# Side-chain changes in a nanobody modelled against an N4 Gp49/Sf6 Gp66 family protein

## The starting design and how it sat

The starting design was a 117-residue nanobody, placed against helices and an adjoining strand of an N4 Gp49/Sf6 Gp66 family protein. All structures and outcomes here came from computer prediction, and real binding may differ.

Target sequence: MKLPAEFKPNTEIQEMMEELGCTGKRVKPQDIVDRIEEIDFQTVTLAGNKFMYCGIKMKGGFVVVGKPATCIDPENWRDQIGRQVSFNNTFEEIYKLEAYRKMSA

Starting nanobody: QVQLQESGGGLVQPGGSLRLSCAASGSLSKFFEMGWYRQAPGKQRELVAAIVIGGRPDYADSVKGRFTISRDNAKNTVYLQMNSLKPEDTAVYYCTANEILSMDEYWGQGTQVTVSS

Backbone model:
Amino acid sequence: MKLPAEFKPNTEIQEMMEELGCTGKRVKPQDIVDRIEEIDFQTVTLAGNKFMYCGIKMKGGFVVVGKPATCIDPENWRDQIGRQVSFNNTFEEIYKLEAYRKMSA
Amino acid sequence: QVQLQESGGGLVQPGGSLRLSCAASGSLSKFFEMGWYRQAPGKQRELVAAIVIGGRPDYADSVKGRFTISRDNAKNTVYLQMNSLKPEDTAVYYCTANEILSMDEYWGQGTQVTVSS
């Protein structure tokens, strides 16, 4: 099954960095995955709509929360999509932080 | 190409236990989420349990307290310990996995679990 058309995975950012020739300071997605200590999800209702947030705790205790997934329903595979989307959004924020750190060091 | 291989299904009496295993094979990949679905004849496929990398397990209400999902991330393997089995648990159990970032979803061929006297 393919992702919904409105979903954009973090691969677009990775592709852009490669095209710009940032290979010497490139953050590999696997480097971030290896540093994850905990992933947690919470769905809340705001203004009548459900939002699923993903929090990622990195080694050392720093926690990042990205944009929520907004297309949540109780059907199993759609919850799975909500988890993946909210995770990818939070992962993108971590990726930006790691890229900035490596380029600024 | 990623392939999922289930094992551990079979015939068991009510109240018995089984442990299902599912190993990913093929190219090296990291999975964001692995889990188990089941489908009884004439019924819709339903989530049984899921576990994300570094996350807490999620269970269907019908199996909470009886089933335990666990994951060995180094081997890309997920386990389902099924205790206190009931005839209603009779189904084909499918392993699932989602790759991190790509969102590609993989399914195993399924393993039959039959709970009968």

Numbering runs sequentially along each chain, without an antibody scheme. In the binder's CDR1, Phe32 rested against target Phe41, Arg83, Gln84 and Phe87, while Lys30 formed a salt bridge with target Asp34. Binder Glu33 and Asp58 both paired with target Arg83, and framework Tyr37 hydrogen-bonded to target Gln80. In CDR3, Ile100 met target Val33 and Phe87, and Leu101 met target Pro29 and Phe91.

Each candidate carried changes to the binder and was compared with the baseline, the best design up to that point.

## p.Glu105Tyr

Binder Glu105, in CDR3, only grazed target Met1 and Gln80. With tyrosine there, the candidate came out behind in the prediction and was dropped. It could not be placed reliably on the target, perhaps because the ring needed more room than this peripheral site offered.

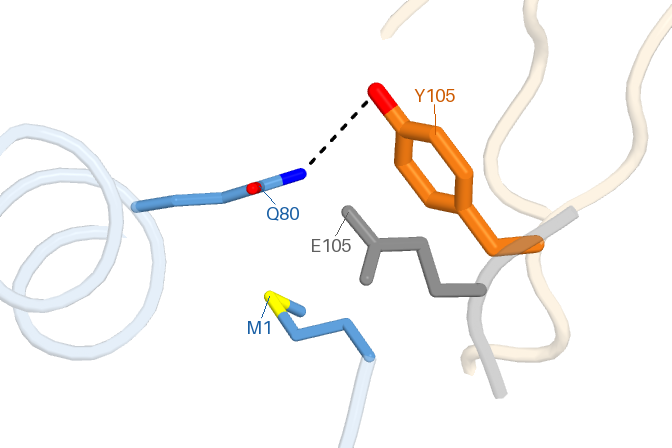
Binder p.Glu105Tyr beside target Met1 and Gln80, with the old side chain gray, the new one orange and the target blue. The close-ups each come from a single predicted structure, whose polar contacts are dashed; the discussion ignores those that don't recur across predictions.

## p.Asn98Thr

Asn98, also in CDR3, hydrogen-bonded to target Gln80. The change to threonine was computed to be favorable and entered the baseline. Thr98 only brushed target Gln80 and Gln84, and binder Glu33 lost its contact with Gln80, so the contacts did not explain the gain.

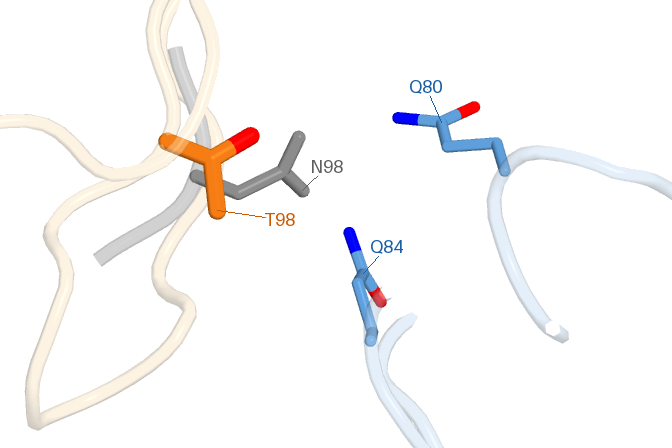
Binder p.Asn98Thr with target Gln80 and Gln84.

## p.Gly54Lys and p.Gly55Ser

In CDR2, Gly54 made a backbone-to-backbone hydrogen bond with target Ile39, which Gly55 scarcely reached. Predicted affinity rose with lysine and serine in their places, and both were kept.

Lys54 preserved the backbone bond and lay along target Glu37 and Glu38. Ser55 leaned on Ile39 and hydrogen-bonded to its backbone, while binder Ile53 also came against Ile39. The loop probably gripped this strand more fully, though neither change could be credited separately.

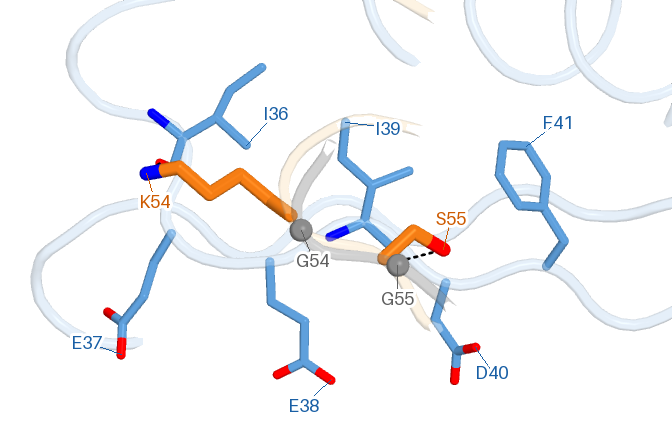
Binder p.Gly54Lys and p.Gly55Ser along target Ile36 to Phe41.

## p.Ile53Phe and p.Lys54Trp

Binder Ile53 touched target Ile39, and Lys54 combined its backbone bond with contacts to target Glu37 and Glu38. The doubly aromatic candidate underperformed in silico and was set aside. The binder shifted, leaving Phe53 without a steady partner and Trp54 against target Ile36, Glu38 and Ile39, minus the backbone bond. Either ring might have caused the displacement.

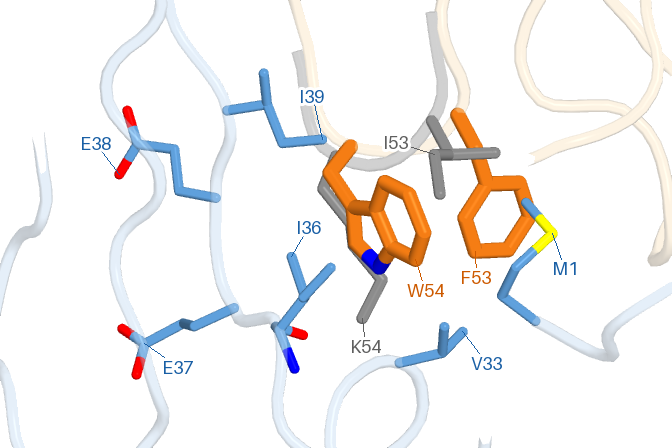
Binder p.Ile53Phe and p.Lys54Trp near target Val33 and Ile36 to Ile39.

## p.Ile53Leu and p.Ser102Ile

This candidate altered Ile53, still against target Ile39, and CDR3 Ser102, which skimmed target Pro9. Predicted binding was much weaker, so the baseline stood. No dependable arrangement of the complex emerged, and the effect of different branching at 53 could not be separated from that of hydrophobic bulk at 102.

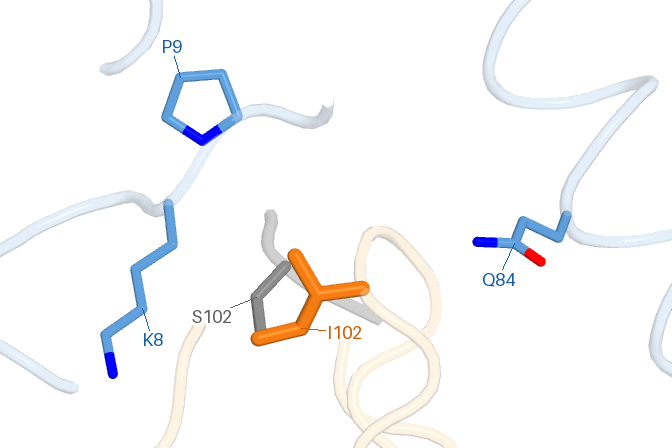
Binder p.Ser102Ile near target Lys8, Pro9 and Gln84.

## p.Lys54Pro

Proline replaced the lysine that lay along target Glu37 and Glu38 and bonded to the Ile39 backbone. The candidate came out far behind in the prediction and was discarded.

Pro54 touched target Glu38 and Ile39, but the backbone bond vanished, as did the contacts of binder Ile53 and Ser55 with Ile39. Proline lacks an amide hydrogen and restricts the backbone, which probably disrupted the loop's pairing with the strand.

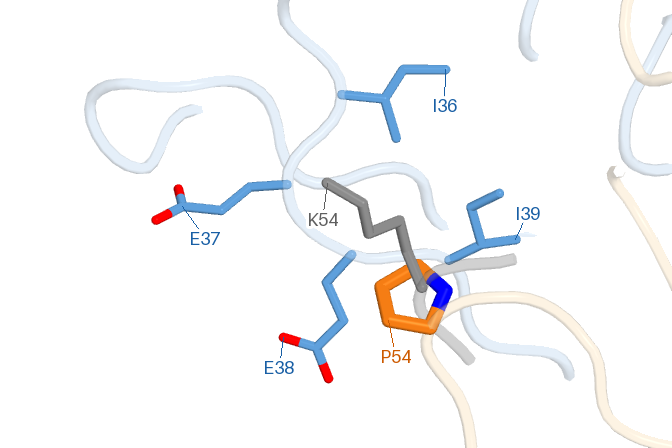
Binder p.Lys54Pro beside target Ile36 to Ile39.

## p.Phe32Asp and p.Glu105Trp

Binder Phe32 sat among target Phe41, Arg83, Gln84 and Phe87, and Glu105 by now hydrogen-bonded to target Gln80. The pair of changes was computed to be strongly unfavorable and was not kept. The binder's position became uncertain. A charge facing aromatic rings and a large indole at the rim were both plausible causes.

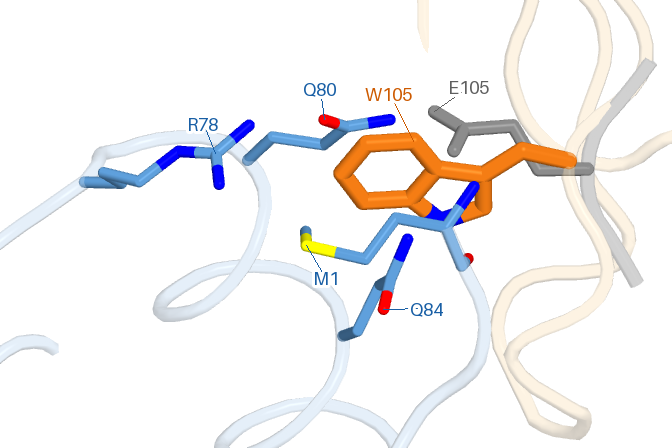
Binder p.Glu105Trp, laid onto the earlier design's pose, near target Met1, Arg78, Gln80 and Gln84.

## p.Ile53Phe

Ile53, whose partner was target Ile39, became phenylalanine, this time with Lys54 left in place. The candidate outperformed the baseline in silico and replaced it.

Phe53 reached target Val33, Ile36, Ile39 and Phe87, apparently filling a hydrophobic patch between helices and strand that isoleucine could not span. This pointed to Trp54 as the problem in the earlier pairing: a favorable change can be masked by its companion.

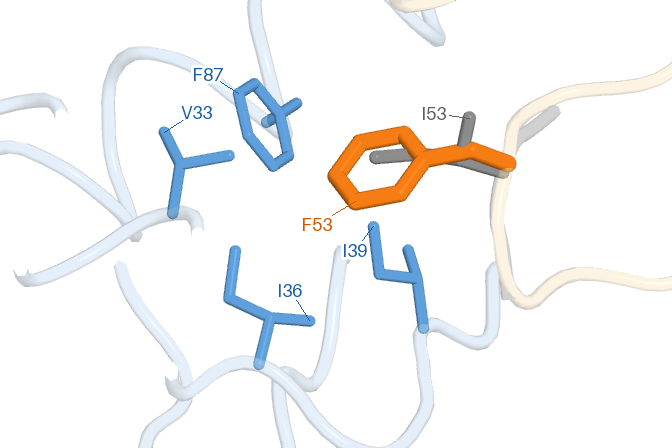
Binder p.Ile53Phe among target Val33, Ile36, Ile39 and Phe87.

## p.Phe32Val and p.Arg56Tyr

Phe32 occupied its site by target Phe41 and Phe87, while CDR2 Arg56 formed a salt bridge with target Asp40. Predicted affinity fell sharply when both were changed, and neither change was retained. The model found no convincing placement. Losing the ring, the charge pair or both could have accounted for this.

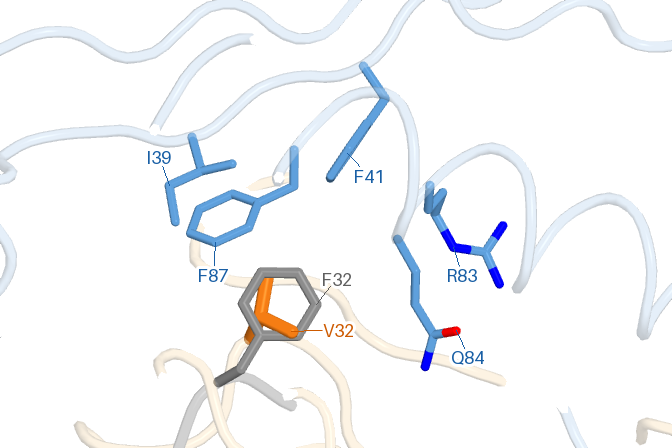
Binder p.Phe32Val with target Ile39, Phe41, Arg83, Gln84 and Phe87.

## p.Phe32Leu

Here leucine was the sole change, replacing the ring that met target Phe41, Arg83, Gln84 and Phe87. Much weaker predicted binding left the baseline unchanged.

Of those partners, Leu32 held only Phe87. Target Val33 also lost contact with binder Phe53 and gained it with Leu101. Hydrophobicity alone seemed insufficient, and the site probably needed the breadth of a flat ring.

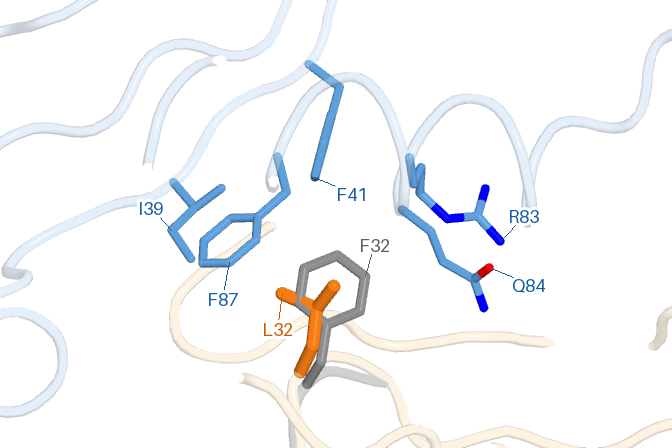
Binder p.Phe32Leu with target Ile39, Phe41, Arg83, Gln84 and Phe87.

## p.Glu105Ser

Serine replaced binder Glu105, the hydrogen-bond partner of target Gln80. The candidate was about level in the prediction, and glutamate stayed. Ser105 gave up the bond and just brushed target Gln84. The bond therefore seemed to contribute little, consistent with tyrosine's earlier penalty arising from bulk.

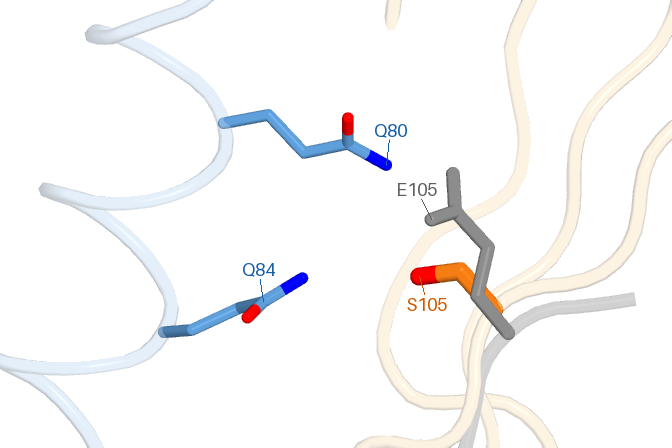
Binder p.Glu105Ser near target Gln80 and Gln84.

## p.Phe53Leu and p.Lys54Gly

Binder Phe53 covered the patch around target Val33 and Ile39, and Lys54 flanked target Glu37 and Glu38. The candidate underperformed badly in silico and was dropped.

Leu53 made only glancing contact with Ile39, and Gly54 retained just the backbone bond. Binder Leu101 picked up target Val33, evidently without compensating. Either shortened side chain could have been costly.

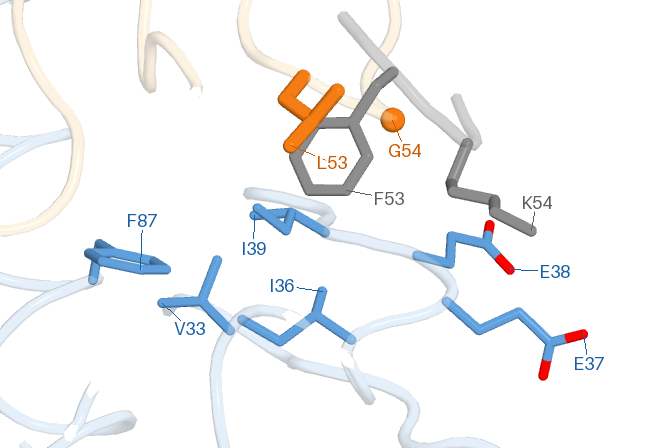
Binder p.Phe53Leu and p.Lys54Gly near target Val33, Ile36 to Ile39 and Phe87.

## p.Phe32Tyr and p.Leu101Phe

Binder Phe32 lay against target Phe41, Arg83, Gln84 and Phe87, and Leu101 against target Pro29 and Phe91. Enlarging both was computed to be highly unfavorable, so the baseline remained. The complex had no well-defined geometry. Crowding by the added hydroxyl or the new ring was possible, but neither was tested alone.

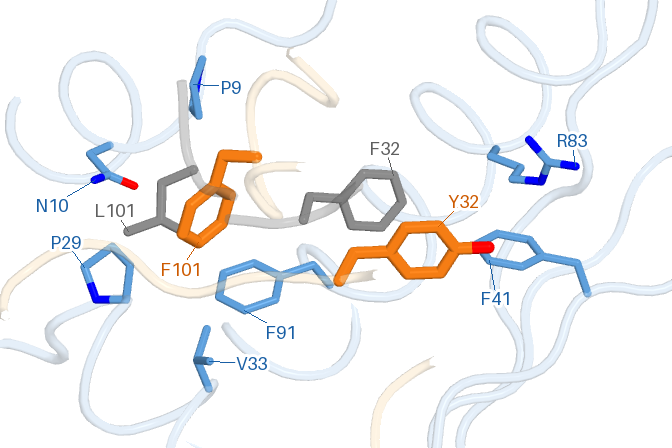
Binder p.Phe32Tyr and p.Leu101Phe with target residues including Pro29, Phe41, Arg83 and Phe91.

## p.Phe53Gly

Glycine removed the binder ring that spanned target Val33, Ile36, Ile39 and Phe87. Predicted affinity fell steeply, and phenylalanine was retained. The binder could no longer be positioned with confidence, probably because the patch was left uncovered and the loop became more flexible.

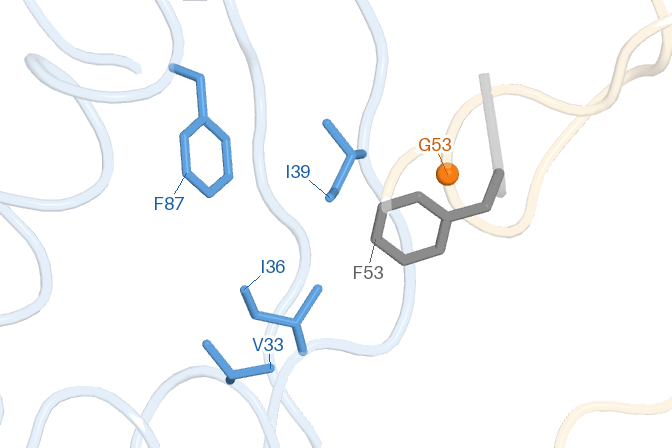
Binder p.Phe53Gly with target Val33, Ile36, Ile39 and Phe87.

## p.Lys54Gly

Binder Lys54, alongside target Glu37 and Glu38 and bonded to Ile39, reverted to glycine on its own. This candidate came out well behind in the prediction and was not adopted.

The backbone bond survived, but the glutamate contacts went, and binder Phe53 lost target Val33. The lysine side chain thus mattered, perhaps by steadying the loop and placing positive charge near acidic residues. Since glycine alone was so costly, the earlier paired result said little about Leu53.

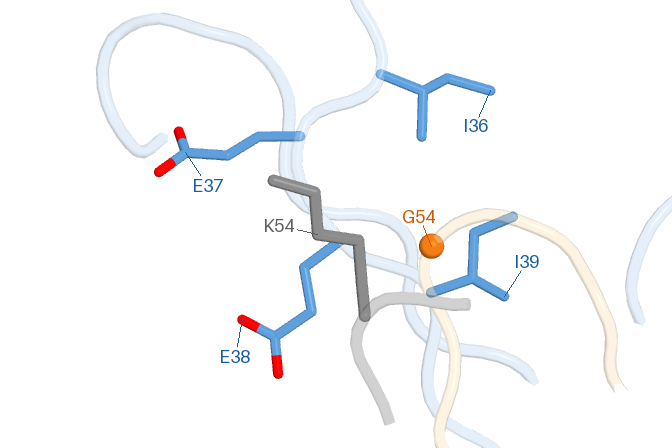
Binder p.Lys54Gly beside target Ile36 to Ile39.

## p.Phe32Ile

Isoleucine took the place of binder Phe32 amid target Phe41, Arg83, Gln84 and Phe87. Predicted binding was far weaker, and the change was discarded. No trustworthy placement emerged. As with leucine, a branched aliphatic group apparently could not cover the surface that the ring had.

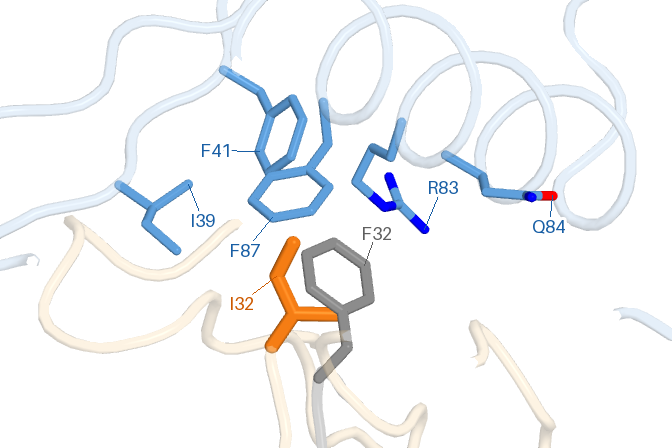
Binder p.Phe32Ile with target Ile39, Phe41, Arg83, Gln84 and Phe87.

## The resulting design

The best design carried p.Ile53Phe, p.Gly54Lys, p.Gly55Ser and p.Asn98Thr. It came out far ahead of the start in the prediction, although confidence in its modelled interface was only moderate.

Final nanobody: QVQLQESGGGLVQPGGSLRLSCAASGSLSKFFEMGWYRQAPGKQRELVAAIVFKSRPDYADSVKGRFTISRDNAKNTVYLQMNSLKPEDTAVYYCTATEILSMDEYWGQGTQVTVSS

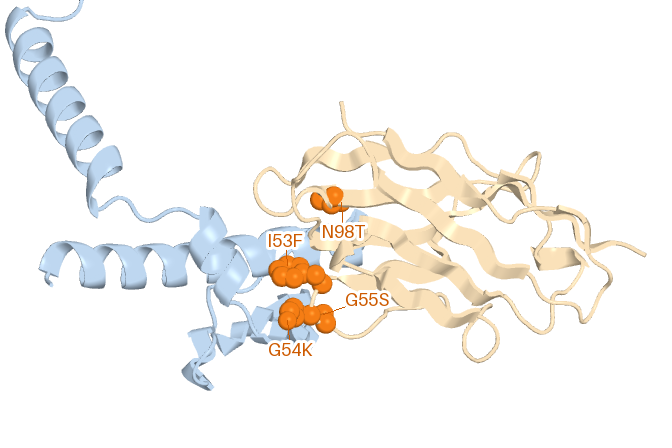
The whole final complex, with the target pale blue, the binder pale orange and side chains that differ from the start as orange spheres.

## What this target wants from a binder

The predictions favored phenylalanine at binder positions 32 and 53, both meeting target Phe87. The first also covered target Phe41, and the second reached Val33, Ile36 and Ile39. Along the target strand, they favored Lys54, with its backbone bond to Ile39 and its long, positive side chain beside Glu37 and Glu38. Small, polar Ser55 accompanied it but was never tested alone. Threonine was preferred to asparagine at 98, for unclear reasons, and position 105 accepted glutamate or serine.

Hydrophobic contacts from binder Ile100, Leu101 and Met103 completed the interface, together with salt bridges from Lys30 to target Asp34, Arg56 to target Asp40, and Glu33 and Asp58 to target Arg83. Their individual contributions were not isolated.

The predictions argued against leucine or isoleucine at 32, glycine at 53, glycine, proline or tryptophan at 54, and tyrosine at 105.